Replacing side chains in a minibinder against a bacterial DUF4258 protein

How does a small helical protein hold on to a surface crowded with positive charge? The site on this target, a bacterial DUF4258 domain-containing protein, is rich in arginine and lysine, with a few aromatic rings among them. These basic side chains have charged tips that are well solvated by water, and carbon stems that offer some nonpolar surface. A binder has to accommodate both.

The target sequence: MTTTRYFDEQVLRKRPYLTIDLCLGVIAKPVRTEIRDDGRVRHLGTVTLPNEDRPRILRVVTLEDRTTIHNAFVDRTFREDAP

The starting binder, 94 residues long: MSKKEIKKFYKFVEKNYFVSEVIINLIKRGDLDLARRFLENLDEDKRTEFMSIIFEKFGVYGLIKVLNILKGNEEAFKKFLKIAIKIIENALSQ

Backbone model:
């Protein structure tokens, strides 16, 4: 399993709630997958963050291989039941 | 700075720093023109990421401040407004 330098140096350091296992869970069972124009892939999935009892939507962005993690953040725009 | 110079500077910042925090710091120190220029350069993932962070840290007040910075650029304003509406709708459904 691989990550980009940006993910390791910026994303993980700035977002202590993130783990690679959390991101892998989203990649394995996304509620939505989107391919960007540049070939990178968005994977959106439901997670329960540490010290929270309600689920959140995590957006995990991988490279085109769908496995190399580049970015991950809580996506406050996405609702599973919205159009 | 020219549009081309701003894009080069944005790319340098994006490569070396966490761009969302850079924009927040620009807004805090009142450098609103540069903040607007950086906001205009964000791709969709970065816009969603930024507005999600803004809402987490500053709530609706923060979303409104960002939109006010962008109101001179109709295209960018609409992109960020659409995100703000989705964030608020999601928050109200919880």

All structures and binding changes here come from computational prediction, and none from the lab. Every replacement is made in the binder. Each mutant is built from and compared with the reference, the best design so far, and is set aside unless it improves on it.

Q: Binder E44, in helix 4, forms salt bridges with the target's R42 and R59. Is predicted binding lost with E44Y?

A: Yes, it declines sharply, and the model finds no reliable placement for the binder. Tyrosine is bulky and neutral, so it probably cannot stand in for a carboxylate beside these arginines.

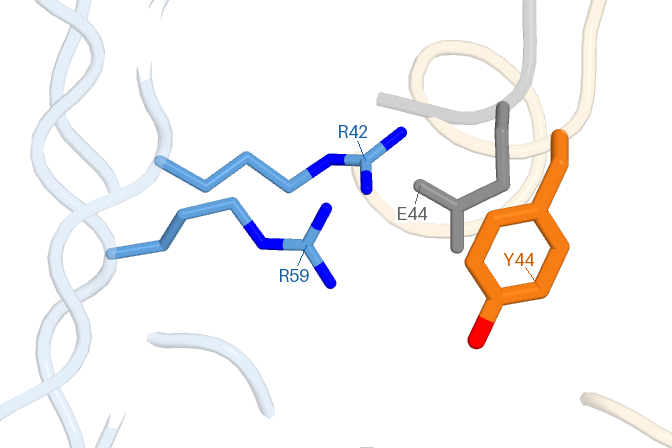
E44Y beside target R42 and R59, with the old side chain gray, the new one orange and target residues blue. Throughout, dashed lines are the polar contacts of just the one model drawn; the text counts only contacts that most of the models share.

Q: Binder E21, in helix 2, pairs with target K14. In helix 4, E49 rests against target R15 and F73, with a salt bridge to R15 and a hydrogen bond to N71, while I53 grazes R15. Do E21Q, E49L and I53V render the binder less effective in the model?

A: Yes, far less effective, with no dependable complex. Two negative charges disappear at once. E49L is a natural suspect, since leucine can make neither salt bridges nor side-chain hydrogen bonds, but it is not tested alone.

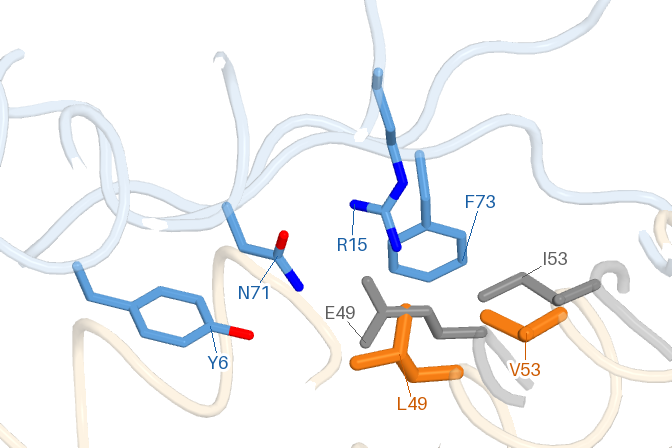
E49L and I53V, overlaid on the reference pose, near target R15, N71 and F73.

Q: Binder N16, in helix 1, only brushes target Q10, while E49 and I53 sit by R15 as before. Would N16D, E49L and I53F tighten or loosen the predicted grip?

A: Loosen it greatly, leaving the binding mode uncertain. This mutant shares E49L with the previous one, which strengthens the suspicion without proving it. An acid added at 16 apparently does not compensate.

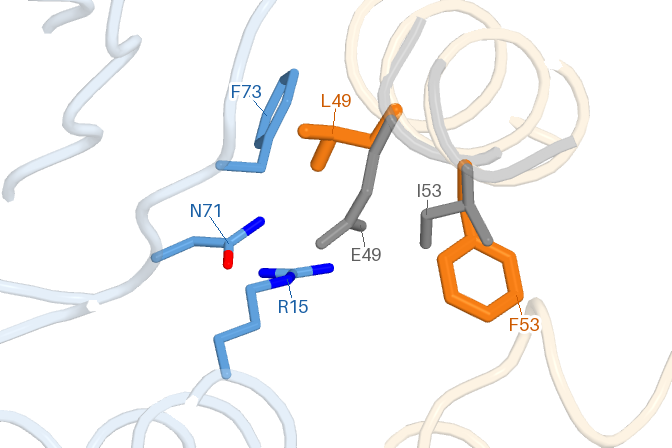
E49L and I53F, overlaid on the reference pose, near target R15, N71 and F73.

Q: Binder E21 lies against target K14 and pairs with its charge, whereas I53 hardly reaches R15. Is predicted binding lost with E21H and I53D?

A: No, it's gained, and this mutant becomes the reference. H21 still leans on K14 without the salt bridge, D53 forms a new one with R15, and binder F18 picks up contact with target Q10. An acid plausibly makes better use of the neighboring arginine than isoleucine does, though either replacement may contribute.

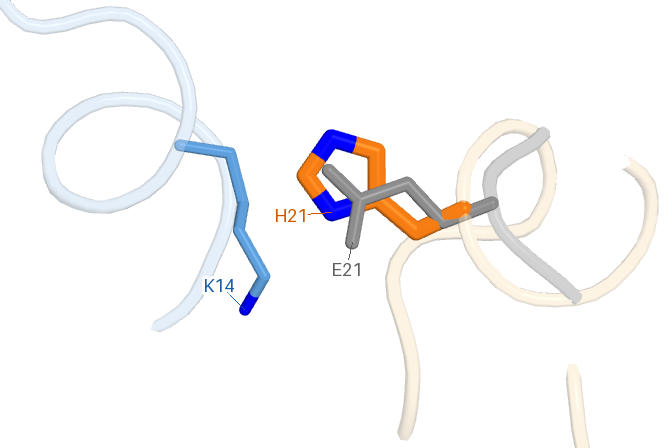
E21H next to target K14.

Q: Binder T48, in helix 4, nestles against target F73 and T77. Does T48R render the binder less effective in the model?

A: Yes, much less effective, and no trustworthy arrangement emerges. A long, positive side chain probably crowds this spot and is repelled by nearby target arginines such as R59.

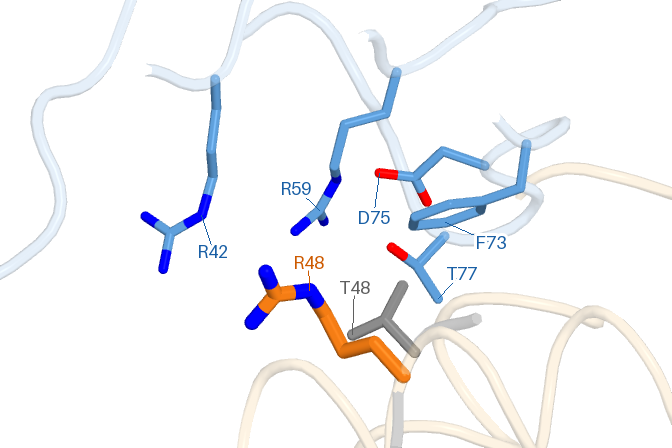
T48R, overlaid on the reference pose, among target R42, R59, F73, D75 and T77.

Q: Binder E44 still pairs with target R42 and R59. Would E44A tighten or loosen the predicted grip?

A: Loosen it severely, with no convincing docking. Small alanine fares as poorly as large tyrosine, so the missing carboxylate is a likelier explanation than crowding.

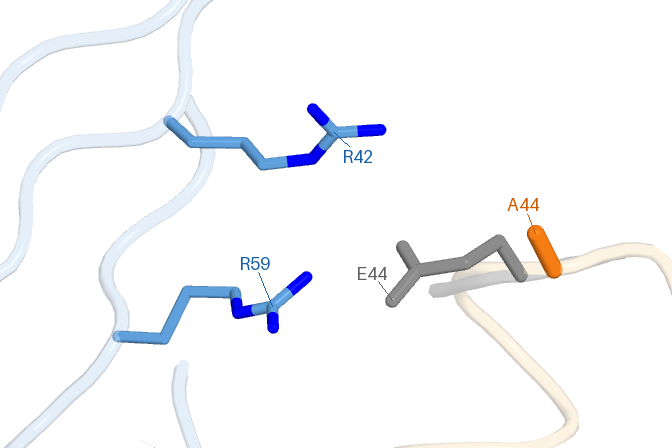
E44A, overlaid on the reference pose, beside target R42 and R59.

Q: Binder N90, in helix 6, hydrogen-bonds to the backbone of target R76 and F78. Is predicted binding lost with N90S?

A: Yes, it declines, though less drastically than with the replacements at 44. S90 touches target R79, but the hydrogen bonds are gone. Serine is probably too short to reach the backbone of this loop as asparagine's amide does.

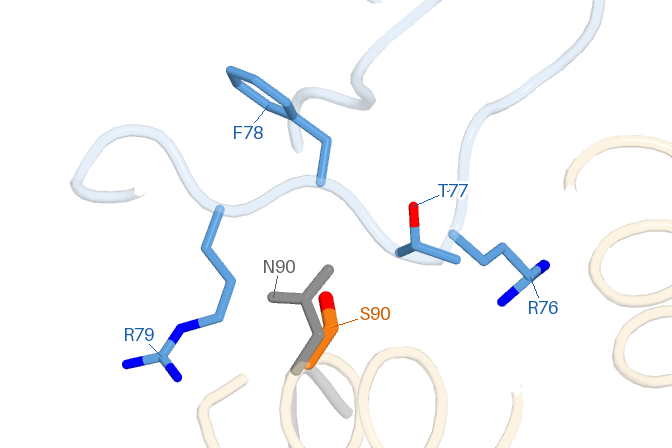
N90S beside target R76, T77, F78 and R79.

Q: Binder E56, in helix 4, lies along target R76 and forms a salt bridge with it. Does E56R render the binder less effective in the model?

A: Yes, far less effective, and the complex cannot be placed with confidence. Reversing the charge likely turns attraction to R76 into repulsion.

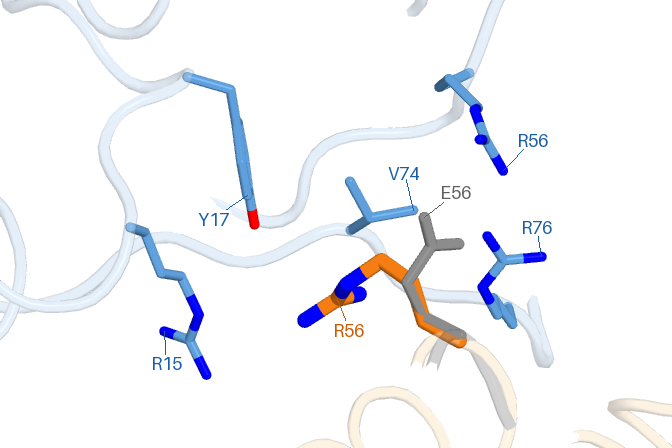
Binder E56R, overlaid on the reference pose, near the target's R15, R56, V74 and R76.

Q: Binder F18, in a loop, covers target Q10, V11, K14 and R15, and its backbone hydrogen-bonds to Q10. E49 engages target R15, N71 and F73, and N90 holds the backbone of R76 and F78. Would F18Y, E49K and N90D tighten or loosen the predicted grip?

A: Loosen it greatly, with no reliable structure to inspect. Lysine at 49 would face the like charge of R15, and aspartate at 90 lacks the amide hydrogens that asparagine can donate. Either could matter, and the effect of F18Y cannot be separated from theirs.

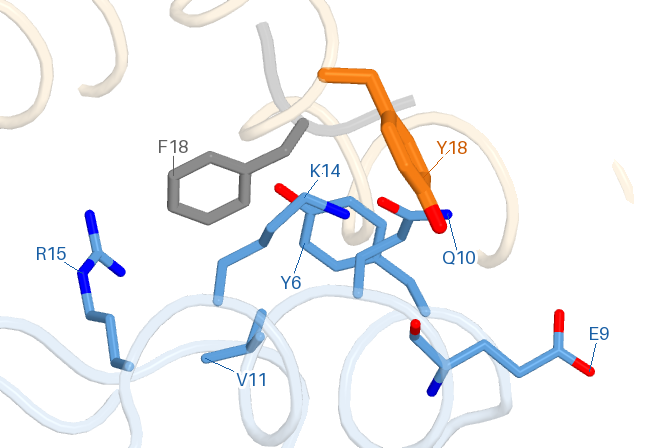
F18Y, overlaid on the reference pose, near target Q10, V11, K14 and R15.

Q: Binder F18 spreads across target Q10, V11, K14 and R15, H21 touches K14, and I88, in helix 6, has no lasting target contact. Is predicted binding lost with F18D, H21E and I88V?

A: No, it's roughly preserved, and the reference stays. D18 keeps only K14, now with a salt bridge, and binder E49 also pairs with that lysine. Neither E21 nor V88 holds a steady contact. The new charge pairing may offset the lost packing.

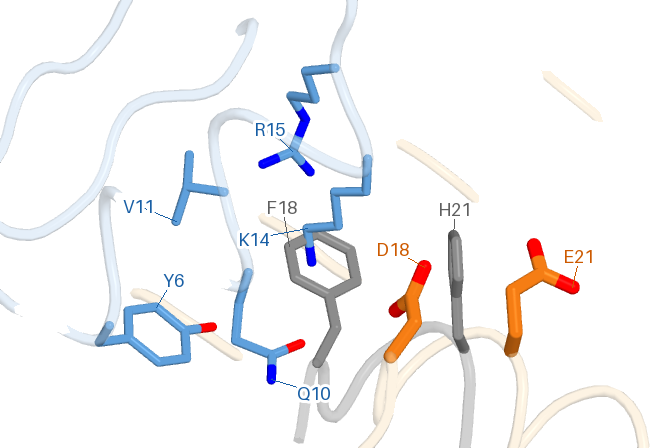
F18D and H21E near target Q10, V11, K14 and R15.

Q: Binder D45, in helix 4, forms salt bridges with target R36, R42 and R59 and presses against R36 and R42. Does D45V render the binder less effective in the model?

A: Yes, much less effective, with no credible bound arrangement. Valine is similar in size but nonpolar, so it presumably leaves this arginine cluster without its central countercharge.

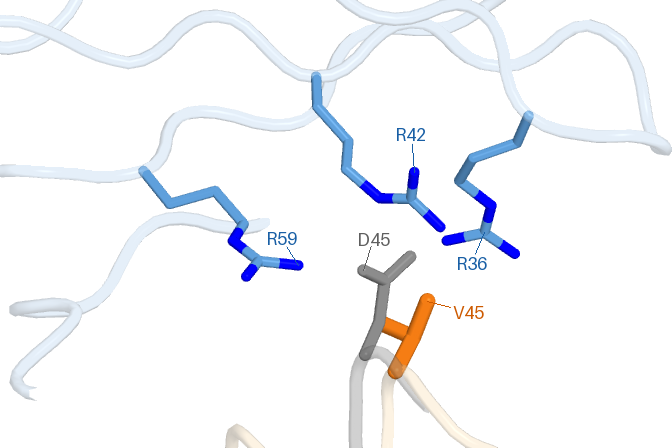
D45V, overlaid on the reference pose, among target R36, R42 and R59.

Q: Binder D45 sits among those same arginines, and I83, in helix 6, just grazes target T77. Would D45S and I83E tighten or loosen the predicted grip?

A: Loosen it sharply, and the binder's position becomes uncertain. As with D45V, the charge at 45 is gone, which suggests that a hydroxyl is no substitute. I83E may do harm of its own, however.

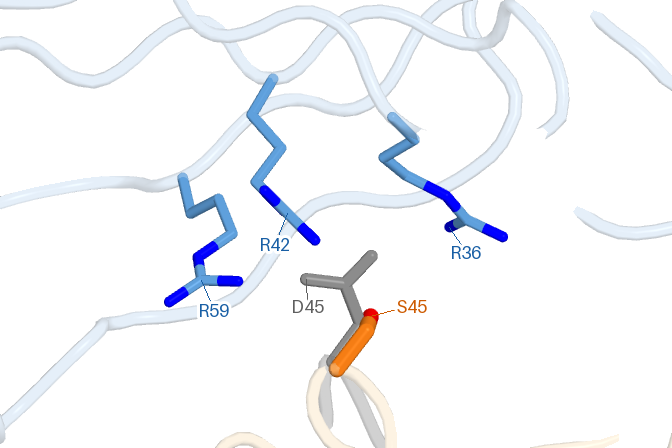
D45S, overlaid on the reference pose, among target R36, R42 and R59.

Q: Binder D43, in the loop before helix 4, makes only glancing contact with target R36, while F55, within that helix, rests on R76. Is predicted binding lost with D43F and F55M?

A: Yes, it falls steeply, and no dependable complex results. One replacement removes an acid near the arginine cluster, and the other removes a ring from beside R76. The contacts do not reveal which matters more.

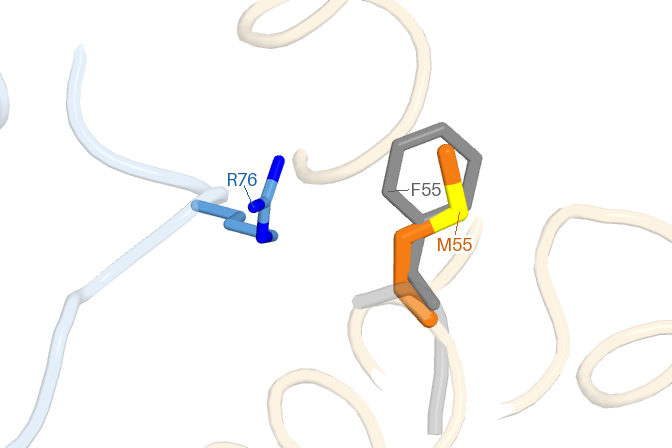
F55M, overlaid on the reference pose, beside target R76.

Q: Binder F18 lies over target Q10, V11, K14 and R15, with a backbone hydrogen bond to Q10. Does F18W render the binder less effective in the model?

A: No, it is about equally effective, so the reference is unchanged. W18 makes the same contacts, while binder H21 loses touch with K14. There seems to be room for a larger ring, but no net reward for it.

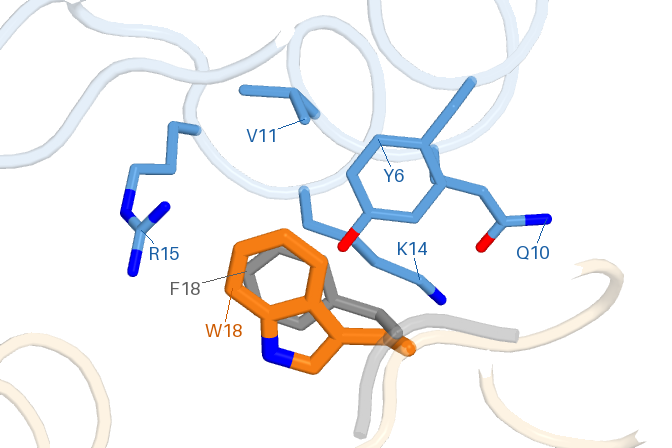
F18W against target Q10, V11, K14 and R15.

Q: Binder Y17, in the loop with F18, skims target Y6 and Q10. T48 sits against target F73 and T77, and E56 pairs with R76. Would Y17F, T48V and E56D tighten or loosen the predicted grip?

A: Tighten it, and all three replacements pass into the new reference. F17 only brushes Y6, V48 keeps F73 and T77, and D56 retains the salt bridge to R76 without lying along it. Valine swaps threonine's hydroxyl for a methyl, which may suit the F73 ring, but no single replacement can claim the gain. Nor do the contacts fully explain it: binder E44 loses its salt bridge to target R42, D45 its packing on R42, and K46 its hydrogen bond to Y6.

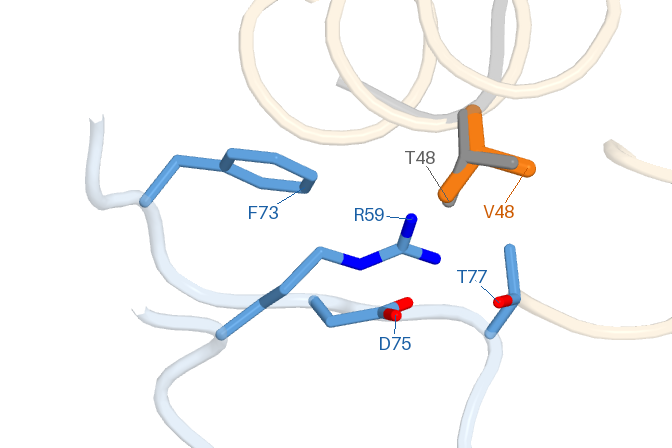
T48V near target R59, F73, D75 and T77.

Q: Binder F18 covers the target's helix from Q10 to R15. S52, in helix 4, touches target R76 and hydrogen-bonds to its backbone, and I87, in helix 6, rests on R76 and T77. Is predicted binding lost with F18V, S52Y and I87S?

A: Yes, it declines greatly, and the binder docks in a different way. V18 now meets target D38, and S87 grazes R5. Y52 lies against target R5, Y6, E9 and Q10, hydrogen-bonding to E9 and Q10. Tyrosine may not fit where serine approaches the R76 backbone, and I87S removes nonpolar surface from the same region, though neither is tested alone.

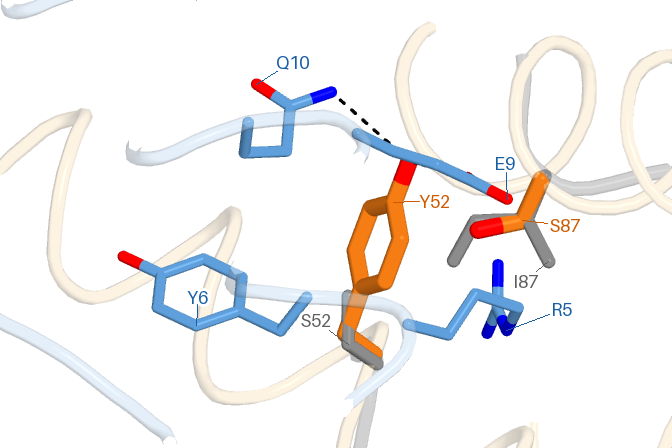
S52Y and I87S, with the earlier binder overlaid on the mutant's pose, near target R5, Y6, E9 and Q10.

Q: In the reference, the ring of binder F18 contacts target Q10, V11, K14 and R15. Does F18L render the binder less effective in the model?

A: No, far more effective, and this mutant takes over as the reference. L18 stays against K14 and R15, its backbone hydrogen-bonds to Q10, and neighboring binder F17 now settles onto Q10. Leucine may fit the stems of K14 and R15 while letting the loop seat better. Simply being smaller does not seem enough, since mutants carrying aspartate or valine here, alongside other replacements, show no gain.

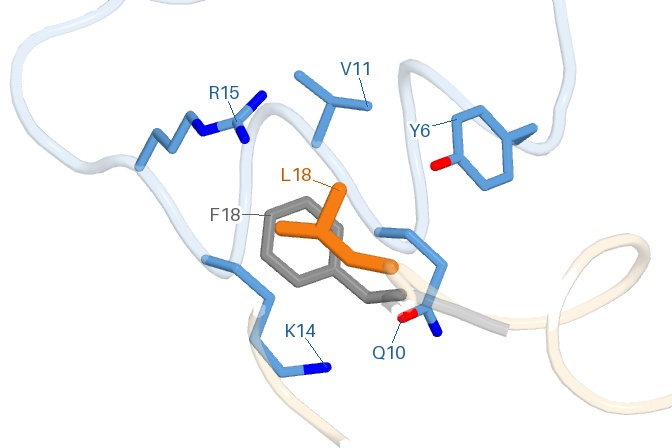
F18L against target Q10, V11, K14 and R15.

Q: Binder V48 contacts target F73 and T77, while D53 and D56 form salt bridges with R15 and R76 respectively. Would V48T, D53S and D56N tighten or loosen the predicted grip?

A: Loosen it greatly, with no well-defined complex. Earlier references tolerate threonine at 48, so neutralizing the two acids is the likelier cause, although their separate effects are unknown.

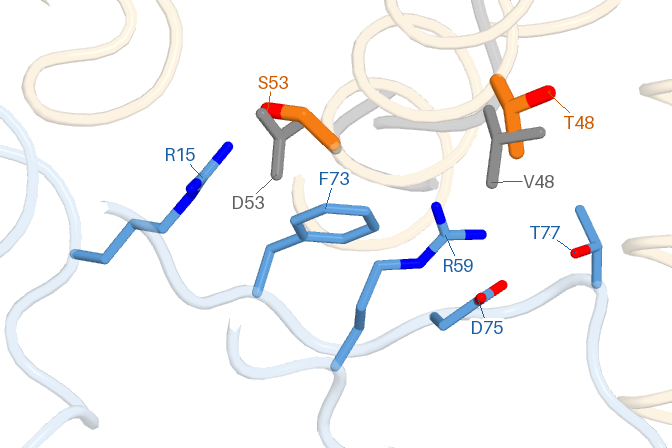
V48T and D53S, overlaid on the reference pose, near target R15, R59, F73 and T77.

The best design overall is the F18L mutant, which differs from the start by Y17F, F18L, E21H, T48V, I53D and E56D. Its interface is modelled with confidence, and its predicted binding is far better than that of the starting binder.

Its sequence: MSKKEIKKFYKFVEKNFLVSHVIINLIKRGDLDLARRFLENLDEDKRVEFMSDIFDKFGVYGLIKVLNILKGNEEAFKKFLKIAIKIIENALSQ

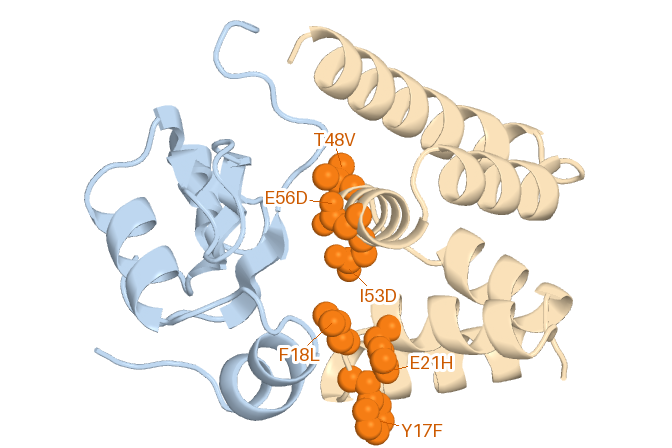
The whole final complex, with the target pale blue, the binder pale orange and the side chains that differ from the start shown as orange spheres.

For this target, the predictions favor a binder whose helix 4 presents a row of acids: D45 to target R36, R42 and R59, E49 and D53 to R15, and D56 to R76. The evidence is most direct at 45 and 56, where single replacements are very costly. E44 is also worth keeping, since both replacements there sharply weaken predicted binding, even though it is not among the final design's steady contacts.

Between the charges, the predictions favor modest, close-fitting side chains. Binder V48 suits target F73 and T77, while F55 and I87 lie against R76. Small S52 and the amide of N90 hydrogen-bond to the backbone of the target's R76 loop. At binder position 18, leucine against target K14 and R15 gives the clearest gain from a single replacement, and a larger ring adds nothing.

The predictions argue against neutralizing the acids of helix 4, placing positive charge at 48 or 56, and shortening N90. Less certainly, because these come only in combinations, they also argue against lysine at 49 and bulk at 52.